# Designing a minibinder against a DUF447 family protein

The target is a DUF447 family protein from Methanomicrobiaceae.

Target sequence: MGLLREGINEVIATTRDNAAPMGIICRNGALSMVLFKGSHTEANIRRDGWVVANVTHDPAVWVRTAFADLPPEAFVEIEAGGRAVQRLAACEAWAAFRATVRHETAETYFVALEPLGEGVIAGGKVQAHNRGFAGIIEATVHATRYVQNGDPALKALIDHHLAIVRKCGGPREREAAALLEEYII

Starting binder sequence: RRRRRRRRRRRRRRRRRRRLQRRLESSDEGEEELLDMFEYSKKEGLNFENPRELLEWLLDQMGFQDN

Predicted complex (target, then binder):
């Protein structure tokens, strides 16, 4: 059955030398995503036909990949389904997909995903949920929109979730919050 | 060279993002595109209640993918 479940799965999507947060849709066992034209992810998928979903609980990775590039050493080449693809070096688990455009609009592609393989990185530990980690994801997505328009409602949402980070997060979540604040000031 | 190309792509993406947002929020053509996306999303099994909920999710995804 795999790492992705019914609903919208929040992952770090990797394509050749690129990483970005991504929602991967699972409905009735079918996996898909919506790609915006002009992104690095879109260009790489159109050229190469693959994407890797990376599972990570490092909150700084969400912030960094939403606003900046990762260095080359953050990526590891692996084989999946007879092709060379890339995962994050520091992922906890990964799932590789063949990506096929099924529908195109003026600004997007609807992309179907077919499994090529998956793996869990040895030595990782299952850890209890931390509400601060989830708070970083929420604050980050609001921040990506806030930096475009300055909407006070988005700022209020950022502040709400950063308060949860301060109450419930550990050192990694607090460090990620500080990084996020640098991008929005 | 690679850094310059990435900067140019980021600037183009920001312009496209602003155009898309304005189009979807404020024009007949944008409303039509959103409705097409909404109908297609239902065929593929997405479970948004109405086109406005889809739009909000799309704006989030656009923000996340901008890099």
């Amino acid at each position: 059955m795999g790492l992705l479940r019914e609903g919208i799965n929040e992952v770090i999507a990797t394509t050749r030398d690129n990483a970005a947060p991504m929602g991967i849709i699972c409905r009735n066992g079918a996996l898909s995503m919506v790609l915006f034209k002009g992104s690095h992810t879109e260009a790489n998928i159109r050229r190469d036909g693959w994407v890797v979903a990376n599972v990570t609980h490092d909150p700084a990775v969400w912030v960094r990949t939403a606003f900046a590039d990762l260095p080359p050493e953050a990526f590891v080449e692996i084989e999946a389904g007879g092709r060379a693809v890339q995962r994050l070096a520091a992922c906890e688990a990964w799932a590789a997909f063949r990506a096929t455009v099924r529908h195109e609009t003026a600004e997007t592609y609807f992309v179907a995903l077919e499994p090529l393989g998956e793996g869990v990185i040895a030595g990782g530990k299952v850890q209890a949920h931390n509400r601060g980690f989830a708070g970083i994801i929420e604050a980050t997505v609001h921040a990506t929109r806030y930096v475009q328009n300055g909407d006070p409602a988005l700022k209020a949402l950022i502040d709400h979730h950063l308060a949860i980070v301060r109450k419930c997060g550990g050192p990694r979540e607090r460090e990620a919050a500080a990084l996020l604040e640098e991008y929005i000031i | 060279r690679r850094r310059r190309r990435r900067r140019r792509r980021r600037r183009r993406r920001r312009r496209r993002r602003r155009r898309l947002q304005r189009r979807l929020e404020s024009s007949d053509e944008g409303e039509e595109e959103l409705l097409d996306m909404f109908e297609y999303s239902k065929k593929e099994g997405l479970n948004f209640e109405n086109p406005r909920e889809l739009l909000e999710w799309l704006l989030d995804q656009m923000g996340f993918q901008d890099n």

All structures and binding outcomes here are computed predictions, not experimental measurements.

## The end of helix 2 and the face of helix 3

The first design changes binder glutamate 44 to isoleucine, in helix 2, where the glutamate only grazes target Arg27. The replacement seems to help predicted binding, and this design becomes the baseline, the best so far, on which further replacements are made. Ile44 rests against target Phe110, and a hydrocarbon probably suits that ring better than a carboxylate does, though contacts along helix 1 also rearrange.

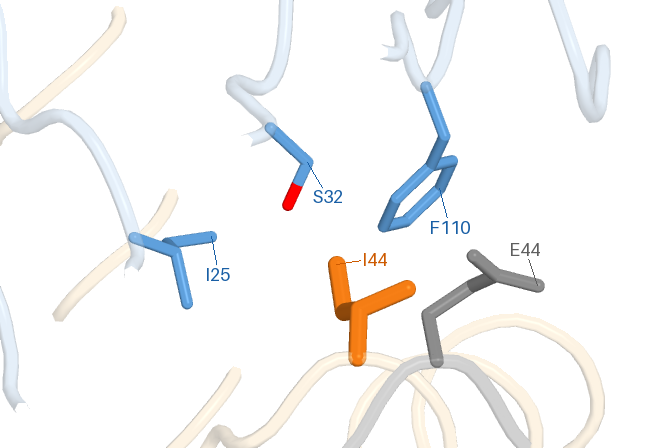
Glutamate 44 to isoleucine, with the old side chain gray, the new one orange, and target Ile25, Ser32 and Phe110 blue. Dashes in these pictures mark polar contacts in a single prediction; the text goes by what most predictions agree on, which may be fewer bonds.

In helix 3, methionine 62 to phenylalanine alters a residue lying against target Phe36. The model suggests lower affinity, so the baseline stands. The binder shifts, and Phe62 sits among target Pro21, Trp62, Ile137, Thr140 and Val141, while binder Trp57 leaves target Ile25. The rearrangement may cost more than the new packing returns.

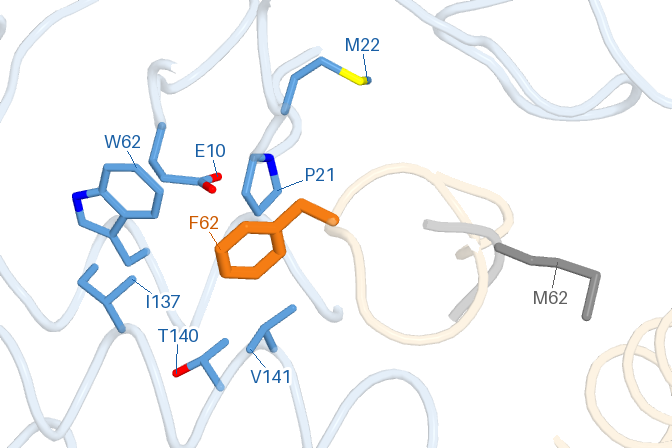
Methionine 62 to phenylalanine near target Pro21, Trp62 and Val141, with the old binder laid onto the new pose.

## Around target Arg145

The next design combines leucine 20 to tyrosine, aspartate 60 to tyrosine and asparagine 67 to isoleucine. On the target, the leucine touches Phe36 and Glu107, the aspartate meets Val141 and pairs with Arg145, and the asparagine hydrogen-bonds to the Ala68 backbone. Judged against the baseline, predicted binding is greatly diminished. The pose moves, and although Tyr20 bonds to the backbone of target Lys37, the salt bridge and the Ala68 bond disappear. No single replacement can be blamed.

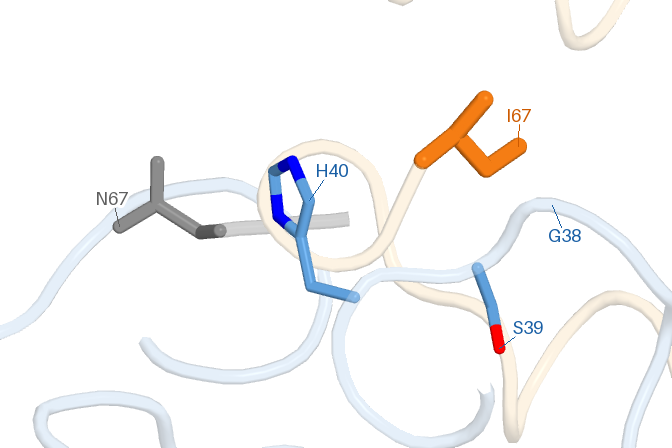
Asparagine 67 to isoleucine near target Gly38, Ser39 and His40, with the old binder laid onto the new pose.

Arginine 17 to glutamate reverses a helix 1 charge that lies against target Arg145 and Gln148. The modelled complex is likely no tighter or looser, and the baseline keeps its arginine. Glu17 turns a like-charge encounter into a salt bridge with Arg145, but binder Arg9 loses its own to target Asp69, perhaps cancelling the gain.

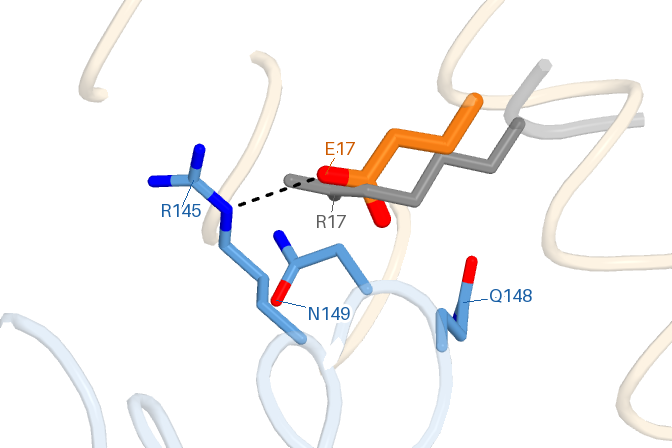
Arginine 17 to glutamate beside target Arg145, Gln148 and Asn149.

Arginine 14 to alanine, aspartate 60 to alanine and glutamine 61 to methionine come together. The arginine contacts target Gln148, the aspartate pairs with target Arg145, and the glutamine touches target Phe36 and hydrogen-bonds to the backbone of target Gly23. This variant's predicted binding falls far short of the baseline. Both alanines make only glancing contact, and Met61 turns to target Val141. Losing polar anchors on helix 3 is a plausible cause, though the effects cannot be separated.

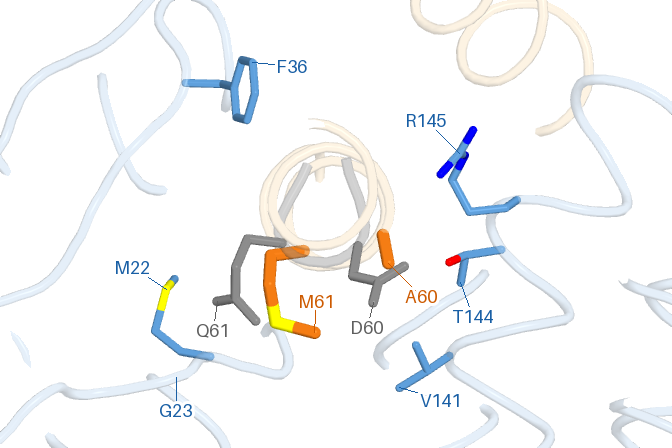
Aspartate 60 to alanine and glutamine 61 to methionine, with target Gly23, Phe36, Val141 and Arg145.

Glutamate 56 to serine replaces another helix 3 salt-bridge partner of target Arg145. The change seems to do nothing to predicted binding and is not kept. Ser56 scarcely reaches the arginine, so this bridge looks dispensable, perhaps because binder Asp60 still supplies one.

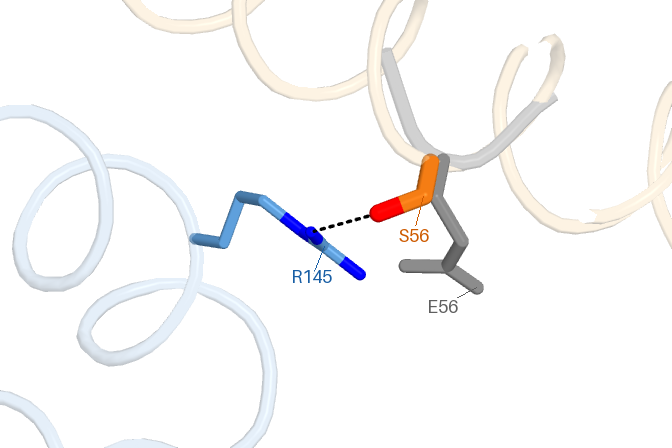
Glutamate 56 to serine beside target Arg145.

## The patches at target Phe110 and Pro21

Isoleucine 44 to valine trims a carbon from the side chain on target Phe110. The model leaves affinity about where it was, and Ile44 stays. Valine reaches the same ring, so either branched hydrocarbon appears sufficient.

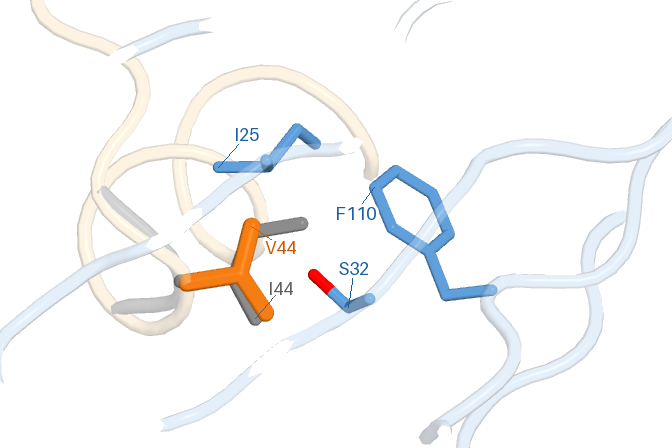
Isoleucine 44 to valine, with target Ile25, Ser32 and Phe110.

Phenylalanine 64 to glycine changes a helix 3 residue nestled among target Pro21, Trp62, Thr140 and Val141. Against the baseline, it confers diminished predicted binding. Gly64 merely brushes target Ala20 and Pro21, and the likely cost is leaving a largely hydrophobic pocket empty.

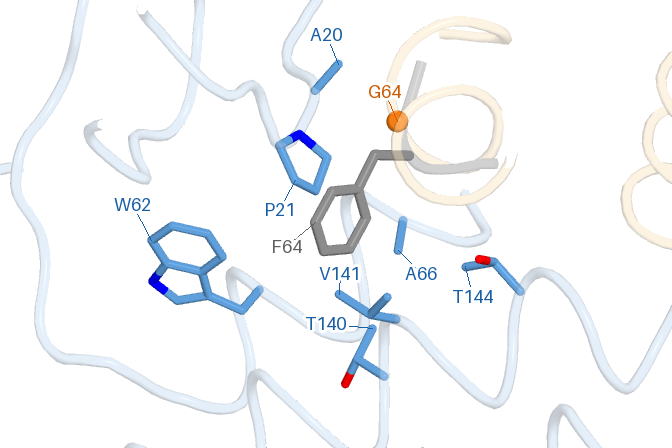
Phenylalanine 64 to glycine among target Pro21, Trp62, Thr140 and Val141.

Another design joins arginine 6 to tryptophan, arginine 14 to phenylalanine and phenylalanine 64 to serine. The old residues touch target Tyr183, target Gln148 and that same pocket, respectively. The complex is predicted to be looser than the baseline's. Trp6 spreads over target Phe67, Val147 and Tyr183, and Phe14 stays on Gln148, but Ser64 retains only target Pro21. The missing ring could explain this, as with glycine, although the other replacements may contribute.

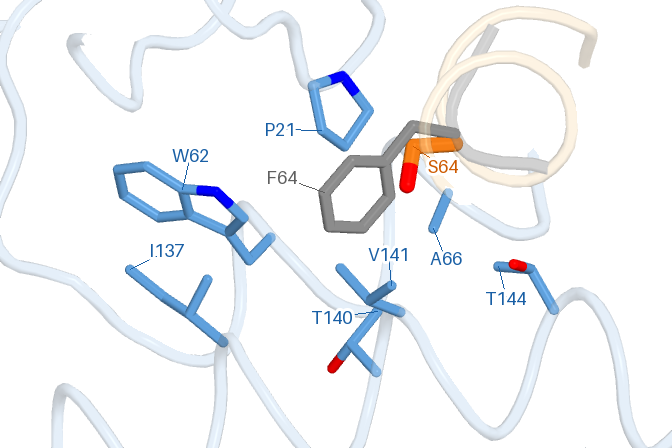
Phenylalanine 64 to serine, with target Pro21, Trp62, Thr140 and Val141.

Methionine 37 to glutamine alters a helix 2 residue lying across target Thr105 and Phe110. In the prediction, this variant underperforms the baseline. Gln37 hydrogen-bonds to Thr105 but leaves Phe110, and binder Glu33 loses its own bond to Thr105. The design apparently gives up nonpolar packing just to trade one hydrogen bond for another.

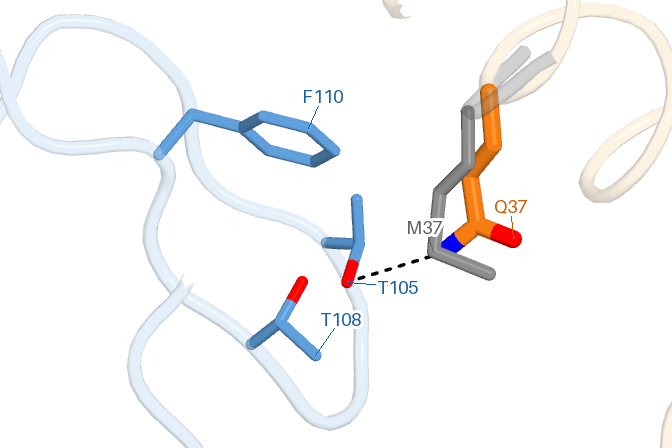
Methionine 37 to glutamine beside target Thr105, Thr108 and Phe110.

## The target's backbone and neighboring side chains

Next come arginine 13 to methionine, glutamate 33 to glutamine and asparagine 67 to serine. All the old side chains hydrogen-bond to target backbone: the arginine at Ala66, the glutamate at Ala106 and Glu107, and the asparagine at Ala68. The combination seems to hurt predicted binding. Gln33 preserves the glutamate's contacts, whereas Met13 and Ser67 lose their bonds, which makes them the likelier causes.

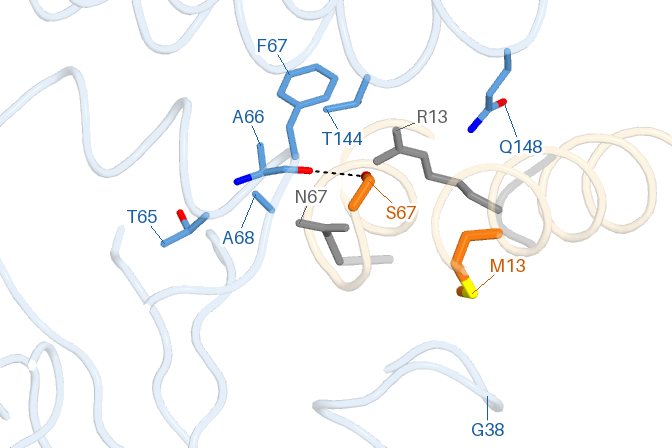
Asparagine 67 to serine and arginine 13 to methionine, with target Gly38, Thr65, Ala66 and Ala68.

Leucine 46 to isoleucine reshapes a binder loop residue touching target Ile8 and Ile25. The model suggests essentially unchanged affinity, so Leu46 remains. Ile46 holds only Ile25, suggesting that the Ile8 contact matters little at this position.

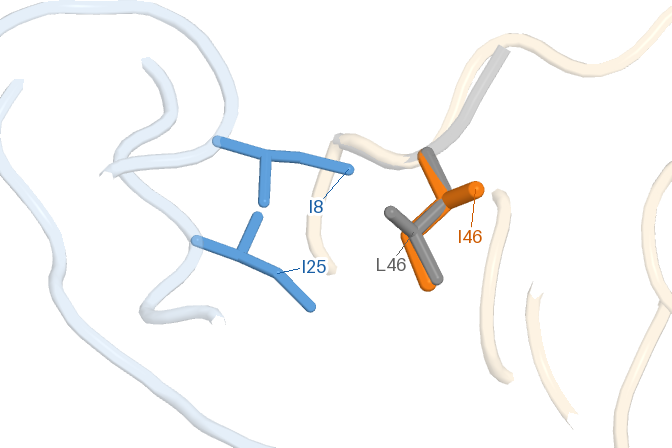
Leucine 46 to isoleucine beside target Ile8 and Ile25.

Glutamate 56 to aspartate shortens a side chain paired with target Arg145. Judged against the baseline, it brings no clear change in computed binding and is not adopted. Asp56 keeps the salt bridge, but since serine does as well without one, the position appears tolerant.

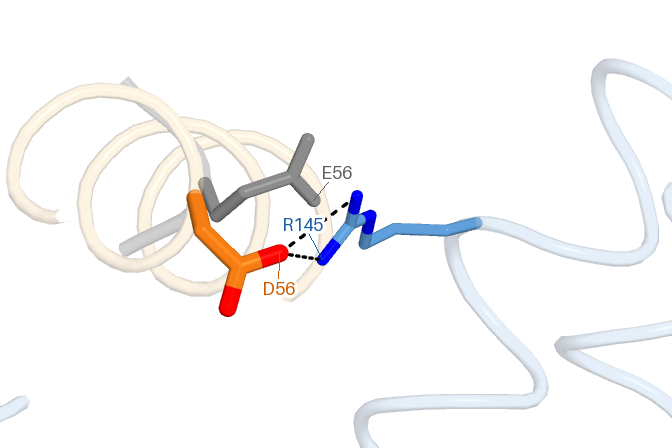
Glutamate 56 to aspartate beside target Arg145.

Glutamate 33 to leucine, glutamine 61 to leucine and aspartate 66 to threonine are tried together. The glutamate hydrogen-bonds to target Thr105, Ala106 and Glu107, and the glutamine to target Gly23, while the aspartate has no lasting partner. The modelled complex is likely much looser than the baseline's. Leu33 covers the same residues without bonding, Leu61 hardly meets Gly23, and Thr66 skims target Ser39 and Ala66. Leucine side chains cannot satisfy polar backbone groups, which may matter at either site.

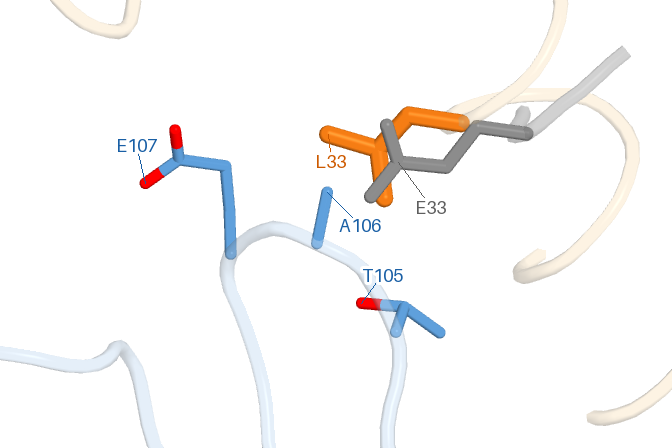
Glutamate 33 to leucine against target Thr105, Ala106 and Glu107.

Glutamine 61 to tryptophan changes only the residue that bonds to target Gly23 and leans on target Phe36. This variant's predicted binding underperforms the baseline by a wide margin. Trp61 contacts target Glu10, Met22, Gly23 and Phe36, but the backbone bond is gone and binder Trp57 leaves target Ile25. Methionine and leucine also lack that bond, so I infer that packing is a poor substitute for it.

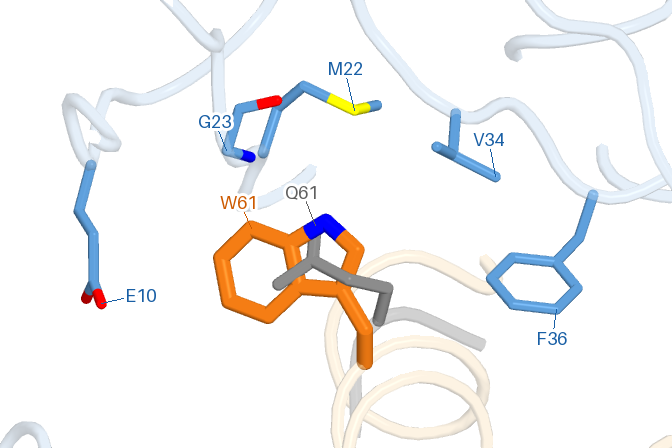
Glutamine 61 to tryptophan among target Glu10, Met22, Gly23 and Phe36.

## Helix 1 and the surroundings of target Phe36

Arginine 9 to threonine replaces a residue that hydrogen-bonds to target His40 and pairs with target Asp69. The change seems neutral for predicted binding and is set aside. Thr9 only grazes His40, but binder Arg6 picks up Asp69 and binder Arg13 picks up His40, so neighboring arginines probably compensate.

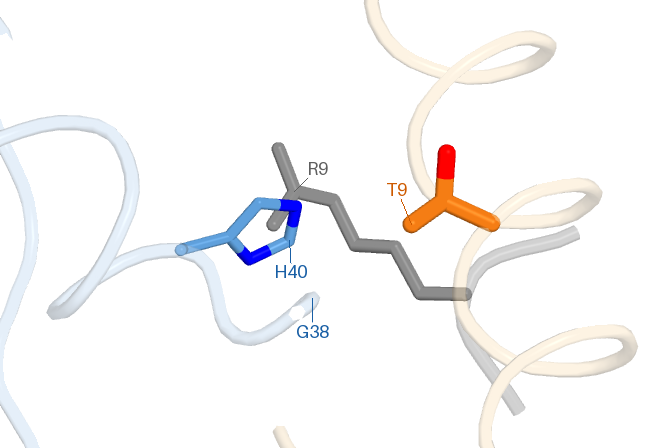
Arginine 9 to threonine near target Gly38 and His40, with the old binder laid onto the new pose.

Leucine 24 to tryptophan changes a helix 1 residue with no consistent target contact. The model suggests higher affinity, and this design becomes the baseline. Trp24 lies against target Phe36 and Thr108. The large indole probably spans a gap that leucine cannot, outweighing some polar contacts lost elsewhere on the helix.

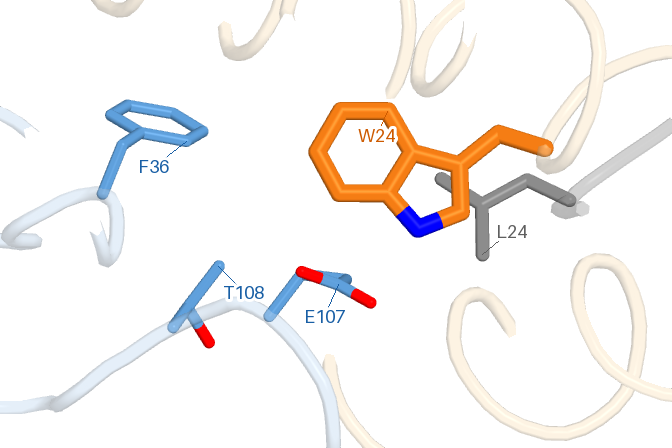
Leucine 24 to tryptophan beside target Phe36, Glu107 and Thr108.

Onto that baseline go arginine 10 to leucine, arginine 17 to tyrosine and methionine 62 to phenylalanine. Here Arg10 brushes target Phe67 and Asp69, Arg17 brushes target Gln148, and Met62 rests on target Phe36. Together the replacements confer improved predicted binding, and all are kept. Leu10 meets target Val147, while Tyr17 lies along target Arg145 and Gln148 and hydrogen-bonds to the arginine. Phe62 now stays on Phe36, whereas alone on the earlier baseline it relocated and fared worse. Firmer helix 1 packing may explain the gain, but no replacement can be credited individually.

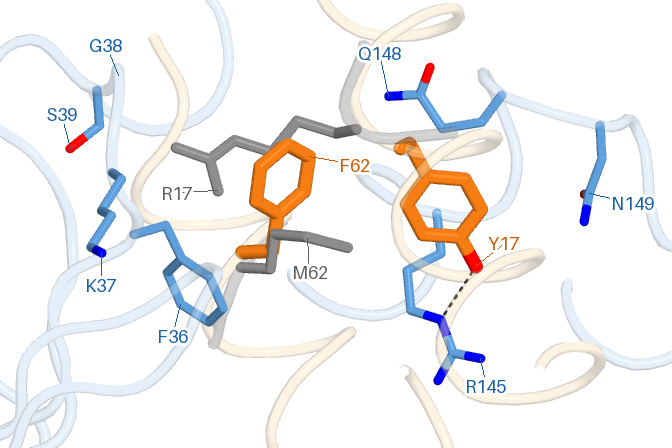
Arginine 17 to tyrosine and methionine 62 to phenylalanine, with target Phe36, Arg145 and Gln148.

## The whole interface

That design is the best overall, carrying Leu10, Tyr17, Trp24, Ile44 and Phe62, and its predicted binding is far better than the starting binder's.

Final binder sequence: RRRRRRRRRLRRRRRRYRRLQRRWESSDEGEEELLDMFEYSKKIGLNFENPRELLEWLLDQFGFQDN

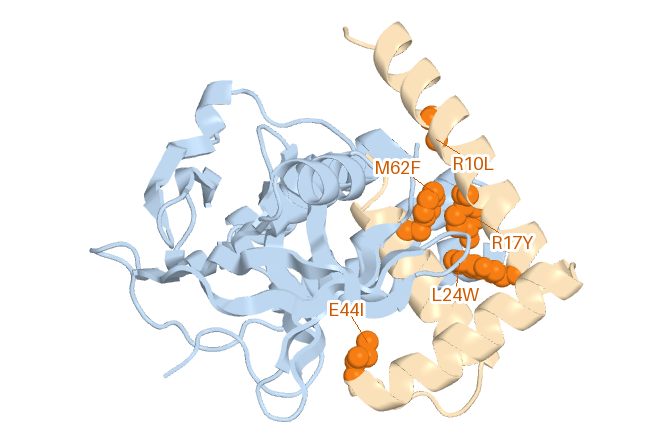
The final complex, with the target pale blue, the binder pale orange, and side chains that differ from the start as orange spheres.

The predictions favor hydrophobic coverage around well-placed hydrogen bonds. On binder helix 3, they favor glutamine at 61 for the target's Gly23 backbone and phenylalanine at 64 for the pocket by target Pro21. On helix 2, methionine at 37 and isoleucine or valine at 44 cover target Phe110. On helix 1, tryptophan at 24 reaches target Phe36.

Support for binder Leu10, Tyr17 and Phe62 comes only from combined replacements, as does the case for keeping an acid at 60 and hydrogen-bonding side chains at 13, 33 and 67. Binder positions 9, 46 and 56 tolerate the replacements tried, and an extra salt bridge to target Arg145 brings no predicted gain.

The predictions argue against shrinking binder residue 64, making 37 polar, or exchanging hydrogen bonds to the target's backbone for hydrophobic bulk, above all at 61.